Side-chain substitutions in a minibinder against a Listeria DUF4303 protein

The target is a DUF4303 domain-containing protein from Listeria.

Target sequence: MKYEADFINRFKSLIEEFQLNYKVISEEELALFGSNFALVFLIHFDEVSLNFVCRDKDNSLVSYDVWSYFLHVFDDKDRENLPKYNSVQERVDISFLILARGLPRHWSSVLNGDDKWLEDYERYELASVPREVIGDLKDSLSLYI

Starting binder sequence: SELEELQEPDPKEEKKLLKEVLALFREAKPYKSADPELVDEIRKVIAALLGGDMSKRRFKAYKKQYKKLKKEFKKFKKEFKASGGKPEPQ

Folding the sequences together gives this model.
């Protein structure tokens, strides 16, 4: 898989620290997951986006677009000393690096499976409407979260 | 070149576009119940820009998307008013 090795390399320490798992859903869709949530990384050309997946009160898998909400608190320490890049794949790897630094620094409660942040997220000006998870993503995650 | 398109855009241009899309989003929010997908498309552009990790290629694509969404919102707003629709109070 095109991005699997880079993904594992960048998220290895975070996976170990927070006792998470990973899953490759497709060449351009990868997930980190715990017992009650997943972080889904979507790659489109040189862009990485991030969705949060959990069960709602009806036990349905739902997805929230959390890219801006998580990243708006990232700072210069999350982005310091970035490697040079000469390709789309290396550009994507930079995004993985920034997320691997920033998620544990600012969002350790999310990585621990605490969902209280969703109360604040619902008041966030740029909050997405939760969307039902379907297709390959649903099939990949249904037995694990 | 392909490598040049992977480089970062001018920060001043990035901030300018962000301000413009935010203005459009705030203008569009009162119409969310009437056209939630249009408002969500505008939101997605802002969300992408706020990440701060954007190539020139992505910036150009989002700038084009903004121009498209601005036109779509103007058309939607005209048609919605003509049908007797009222925006939600803020």

All structures and binding changes described here are computed predictions, unconfirmed by measurement.

The first candidate is L3I+E37Q. In the starting design, our initial incumbent, binder L3 in helix 1 rests against target N86, while binder E37 in helix 3 has no steady partner on the target. The candidate is expected to bind about as well as the incumbent and is set aside. Isoleucine only grazes N86 and glutamine finds no partner, which suggests that close packing at position 3 matters little.

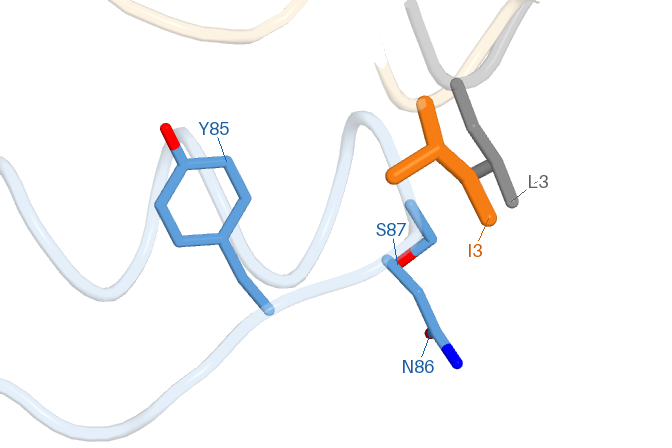
L3I beside target Y85, N86 and S87, with the old side chain in gray, the new one in orange and target residues in blue. Only one of the repeated predictions is pictured each time, with dashes for its possible hydrogen bonds; some don't hold up in repeat predictions, and the text doesn't count them.

R58M changes a helix 4 arginine that lies against target D46 and E47, forms a salt bridge with E47, and sits near the positive charge of target R91. This candidate is expected to be a far stronger binder, and it becomes the incumbent. Methionine settles against target H44, F45 and E47. Elsewhere, binder L6 gains contact with target R91, and binder A48 with target W67. A flexible, uncharged side chain probably relieves the repulsion from R91 while adding nonpolar packing. A salt bridge can be worth giving up when a like charge lies close by.

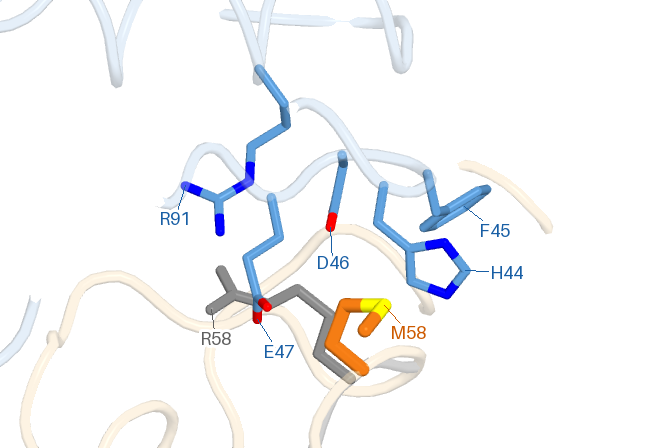
R58M among target H44, F45, D46, E47 and R91.

E37D shortens a helix 3 glutamate that, in the new incumbent, forms a salt bridge with target R131. Predicted binding is essentially unchanged, so E37 stays. Aspartate keeps the charge but hardly reaches R131, implying that this ion pair contributes little.

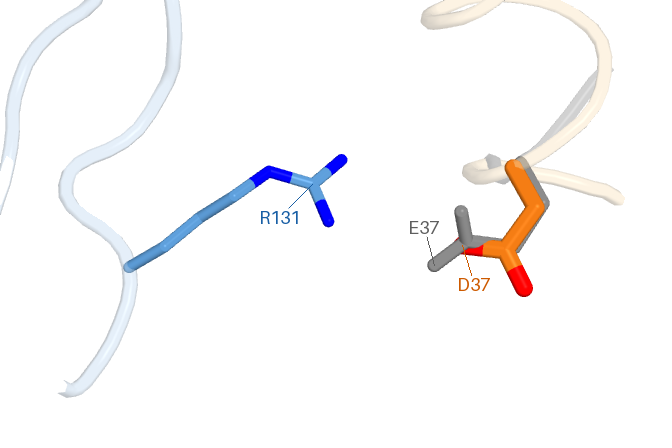
E37D next to target R131.

A48L+M54W enlarges two binder residues. A48 in helix 3 sits against target W67, and M54, in the loop that follows, brushes target E47 and R91. The result is expected to be a far weaker binder, and the incumbent stands. Leucine makes only glancing contact with target S49 and W67. Tryptophan leans on E47, while binder Y62 loses both its hydrogen bond and its packing with that residue. The extra bulk may disturb the fit around E47, although the two substitutions cannot be judged separately.

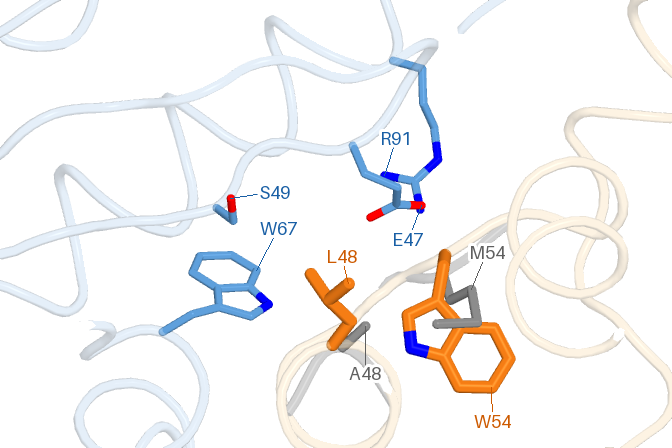
A48L+M54W with target E47, S49, W67 and R91.

R43Y replaces a helix 3 arginine that forms a salt bridge with target D65, hydrogen bonds to the backbone of target L126, and lies along both residues and target S128. A far weaker binder is expected, and R43 is retained. The prediction gives no reliable bound arrangement, so the contacts of the tyrosine are unknown. One tentative reading is that a rigid ring fits poorly where a slender, flexible cation lay.

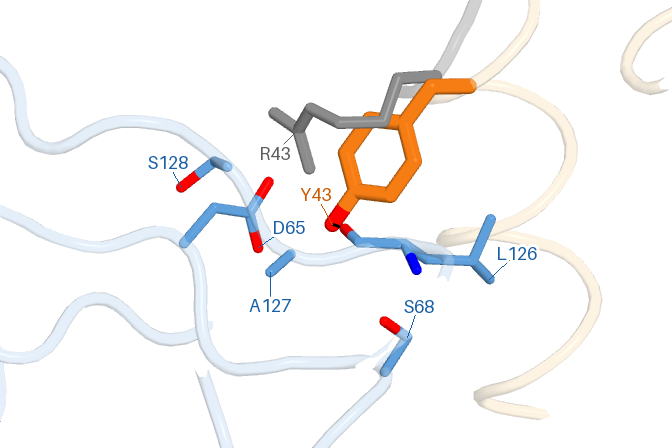
R43Y near target D65, S68, L126, A127 and S128.

G51V adds a side chain to helix 3, where glycine only skims target W67, L71 and R79. This candidate is expected to be a stronger binder and takes over as the incumbent. Valine nestles against target W67, S68 and L71. Binder L50 also gains contact with target L126 and binder S55 with target R91, while binder L6 loses target D46. The likely benefit is that a compact hydrophobic group covers a largely nonpolar patch that glycine leaves unfilled.

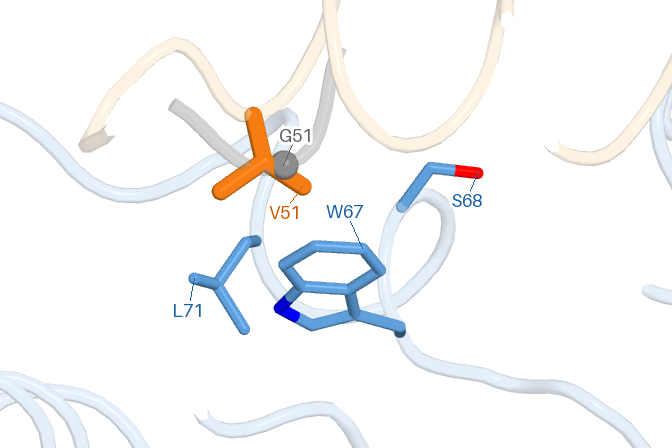
G51V facing target W67, S68 and L71.

R43S+M54H removes the arginine that engages target D65, L126 and S128, along with the loop methionine that lightly touches target E47 and R91. The pair is expected to bind much as the incumbent does and is not adopted. Serine scarcely reaches L126, and histidine hydrogen bonds to E47. Binder E2 and E5 pick up target V88 and F45, respectively. Binder R26 and E37 lose their salt bridges, and L6 its backbone hydrogen bond to target Y85. Gains may be offsetting losses, but in this combination at least, R43 is replaceable.

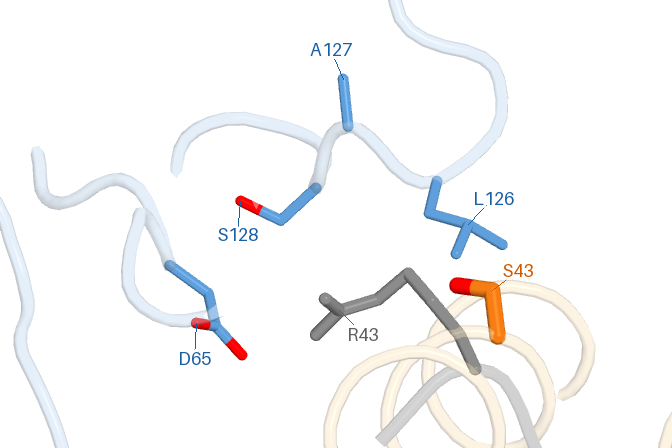
R43S with target D65, L126, A127 and S128.

In L6Q+A48M, the helix 1 leucine being replaced touches target Y85, S87, V88 and R91 and makes a backbone hydrogen bond to Y85, while the alanine rests on target W67. The candidate is expected to be a weaker binder and is dropped. Glutamine keeps Y85 and hydrogen bonds to the backbone of target N86, but gives up S87, V88 and R91. Methionine spreads across target E47, S49 and W67, and binder L3, L50 and S55 lose packing. Either the loss of a hydrophobic side chain at 6 or crowding at 48 could be responsible.

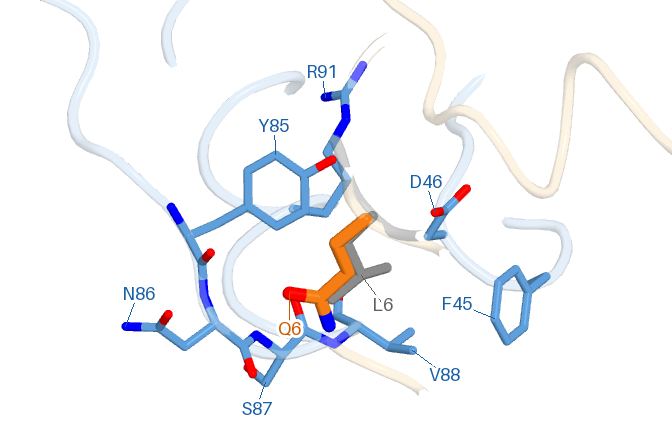
L6Q among target F45, D46, Y85, N86, S87, V88 and R91.

I46A+A61E trims a helix 3 isoleucine that touches target L126 and lengthens a helix 4 alanine with no steady target contact. Together they are expected to give a stronger binder, and both enter the incumbent. Alanine still reaches L126, and glutamate hydrogen bonds to target H44. Binder E2 now engages target S87 and V88, while binder L6 loses its hydrogen bond to target Y85 and binder S55 its contact with target R91. An easier fit around L126, the longer reach at 61, or both may explain the gain.

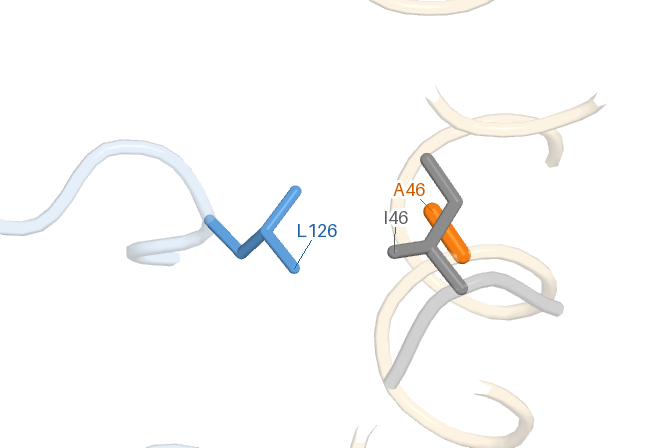
I46A beside target L126.

S55Y alters a loop serine that hydrogen bonds to target D46. It is expected to be a weaker binder, so serine remains. Tyrosine lies against target D46, Y85 and R91 and hydrogen bonds to Y85 and R91, but binder E2 loses contact with target S87 and binder L6 with D46. The ring may intrude where helix 1 docks, and the hydrogen bond to D46 is gone. A side chain can gain contacts while the design as a whole suffers.

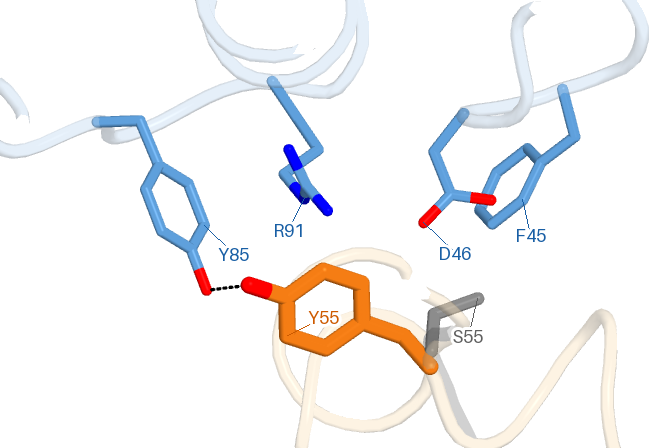
S55Y with target F45, D46, Y85 and R91.

A48M+M54W returns to the alanine on target W67 and the loop methionine, which now just grazes target E47. The expectation is a weaker binder, and neither substitution is kept. M48 contacts target E47, S49 and W67, whereas W54 finds no stable partner. Nearby, binder D53 loses its salt bridge to target R79 and its backbone hydrogen bond to target R91. Every candidate that enlarges position 48 has fared worse, which hints at limited room, though each also carries another substitution.

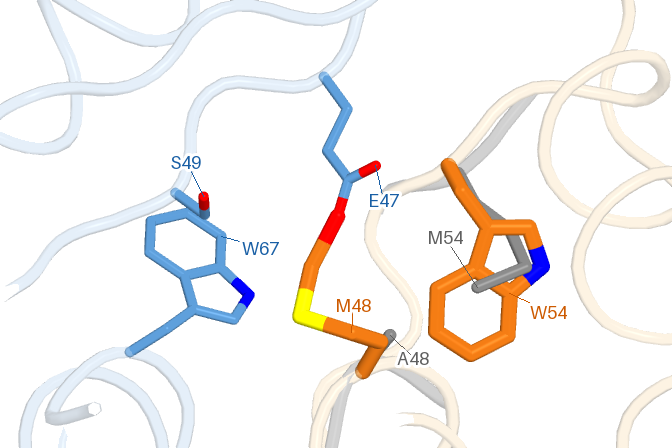
A48M+M54W near target E47, S49 and W67.

L22V shortens a helix 2 leucine that touches target L126. No appreciable change in binding is expected, and the incumbent keeps L22. Valine falls out of steady contact with the target, a loss perhaps tolerated because other binder residues also surround L126.

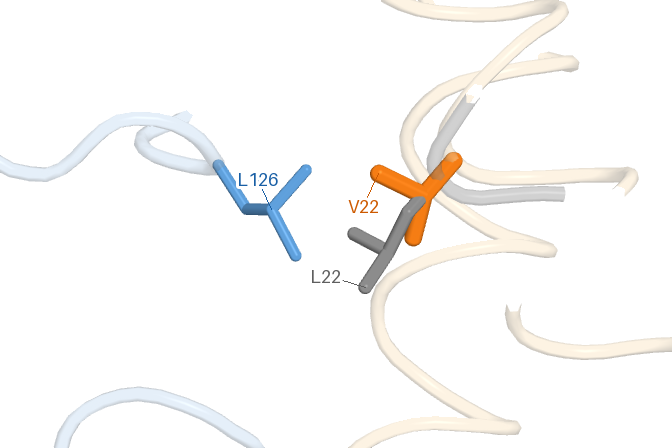
L22V and target L126.

D53M replaces the loop aspartate that pairs with target R79 and hydrogen bonds through its backbone to target R91. The candidate is expected to be a comparable binder and is not carried forward. Methionine preserves the backbone bond and reaches target S95 and I98. Binder L6 regains its hydrogen bond to target Y85, while binder E2 lets go of target S87 and V88. New packing may roughly repay the lost salt bridge.

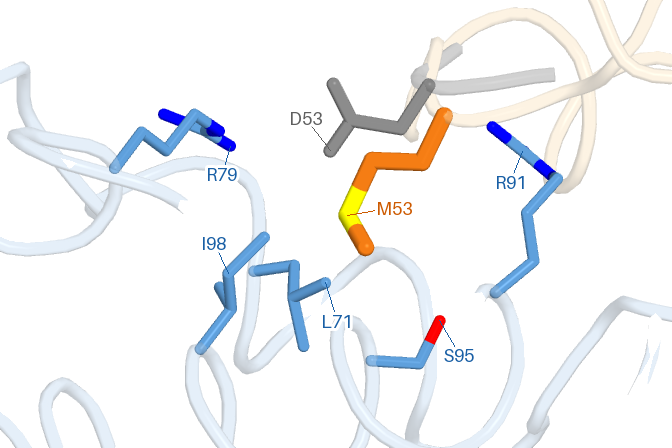
D53M among target L71, R79, R91, S95 and I98.

E13D changes a helix 2 glutamate that makes no lasting contact with the target. Predicted binding stays about level, and the incumbent is unchanged. Aspartate has no steady partner either, so this conservative exchange seems to leave the interface alone.

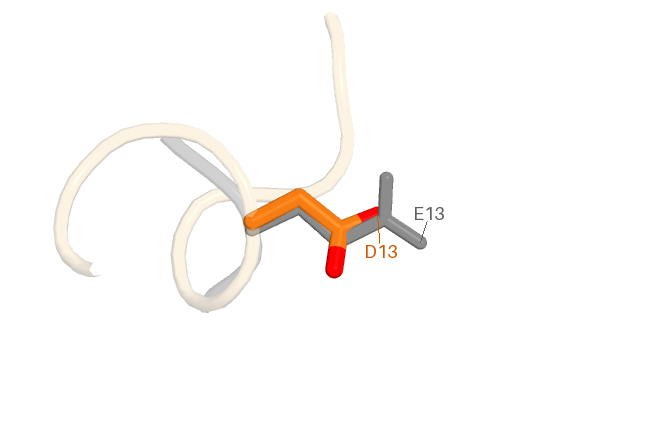
E13D, with no target residue near enough to be drawn.

R57F+E61I makes two charged helix 4 positions hydrophobic. Binder R57 rests on target F45, and binder E61 hydrogen bonds to target H44. This is expected to be neither a stronger nor a weaker binder, so the incumbent holds. Phenylalanine also rests on F45, while isoleucine has no steady contact. Binder E2 again disengages as binder L6 recovers its hydrogen bond to target Y85. It appears that F45 can accept either an arginine or an aromatic ring as a neighbor.

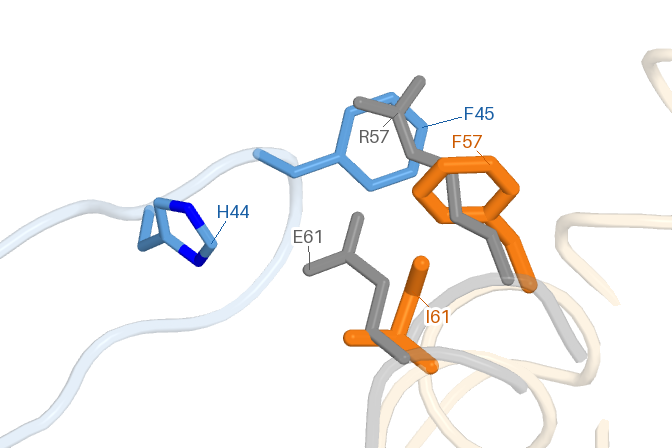
R57F+E61I opposite target H44 and F45.

E61Y changes only the glutamate that hydrogen bonds to target H44. A binder of similar strength is expected, and E61 stays. Tyrosine packs against H44 instead. Binder E2 loses its contacts, while binder L6, D53 and M54 gain interactions with target Y85, R79 and R91, respectively. The hydrogen bond to H44 thus looks dispensable, which cautions against crediting it for the predicted gain from I46A+A61E.

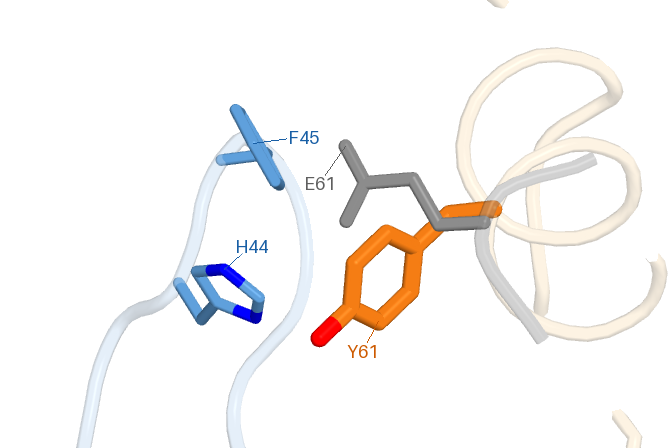
E61Y beside target H44 and F45.

E2N+R43W alters helices 1 and 3. Binder E2 touches target S87 and V88 and hydrogen bonds to the V88 backbone, while binder R43 engages target D65, L126 and S128. This candidate is expected to be a weaker binder and is set aside. Asparagine makes no steady contact. Tryptophan retains the packing and the hydrogen bond to the L126 backbone but cannot form the salt bridge, and binder L22, F25 and E37 lose contacts with target L126, E125 and R131, respectively. Since tyrosine at 43 also fares poorly and serine is tolerated alongside M54H, aromatic bulk is a likelier cause than lost charge alone. E2N may contribute too.

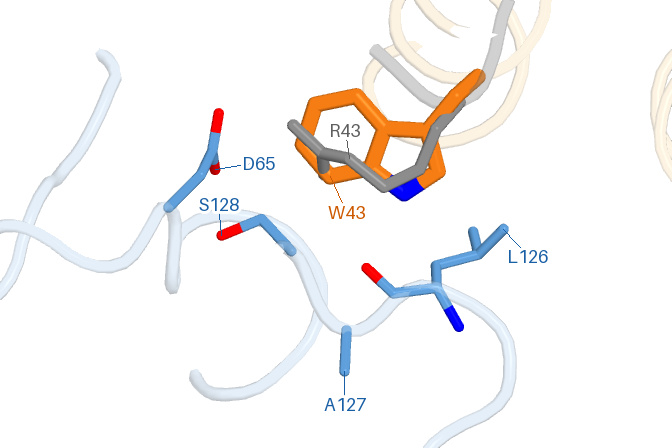
R43W near target D65, L126, A127 and S128.

A47L enlarges a helix 3 alanine that lightly brushes target S68 and L126. A weaker binder is expected, and alanine is kept. Leucine presses against target W67 and S68, while binder L22 loses contact with L126. The larger side chain may wedge the surfaces apart, so a light contact does not always signal space to fill.

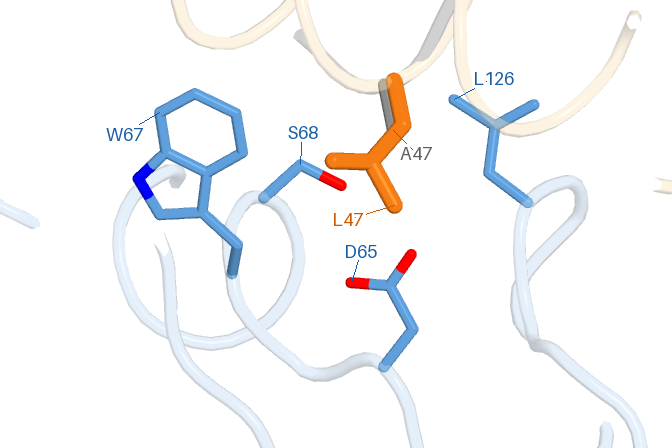
A47L with target D65, W67, S68 and L126.

The best design in the series carries I46A+G51V+R58M+A61E. It is expected to be a far stronger binder than the starting design, and its interface is predicted with confidence.

Final binder sequence: SELEELQEPDPKEEKKLLKEVLALFREAKPYKSADPELVDEIRKVAAALLVGDMSKRMFKEYKKQYKKLKKEFKKFKKEFKASGGKPEPQ

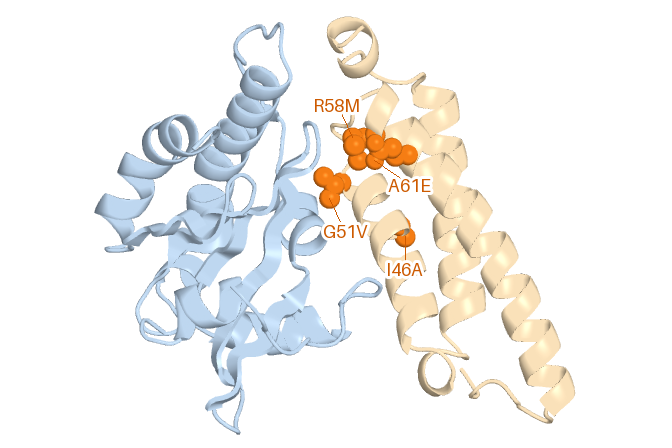
The final complex, with the target in pale blue, the binder in pale orange and the side chains that differ from the start as orange spheres.

Against this target, the predictions most clearly favor an uncharged, flexible side chain such as methionine at binder position 58, against target H44, F45 and E47, and a compact hydrophobic one such as valine at 51, against target W67 and S68. They also favor alanine at 46 together with glutamate at 61, although 61 accepts other residues. The modelled interface further rests on binder F25, R43, A46 and L50 around target L126, a leucine at 6 near target Y85 and V88, and hydrogen bonds from binder S55 and Y62 to target D46 and E47. Of these, F25, L50 and Y62 are untested by substitution. Binder positions 3, 13, 22, 37, 53 and 57 tolerate the changes tried.

The predictions disfavor a positive charge at binder position 58 near target R91, aromatic rings at 43 and 55, and leucine at 47. With less certainty, because the evidence comes from paired substitutions, they also disfavor bulk at 48, tryptophan at 54 and glutamine at 6. Overall, they favor modest nonpolar additions where there is room and small residues where the surfaces already seem to fit.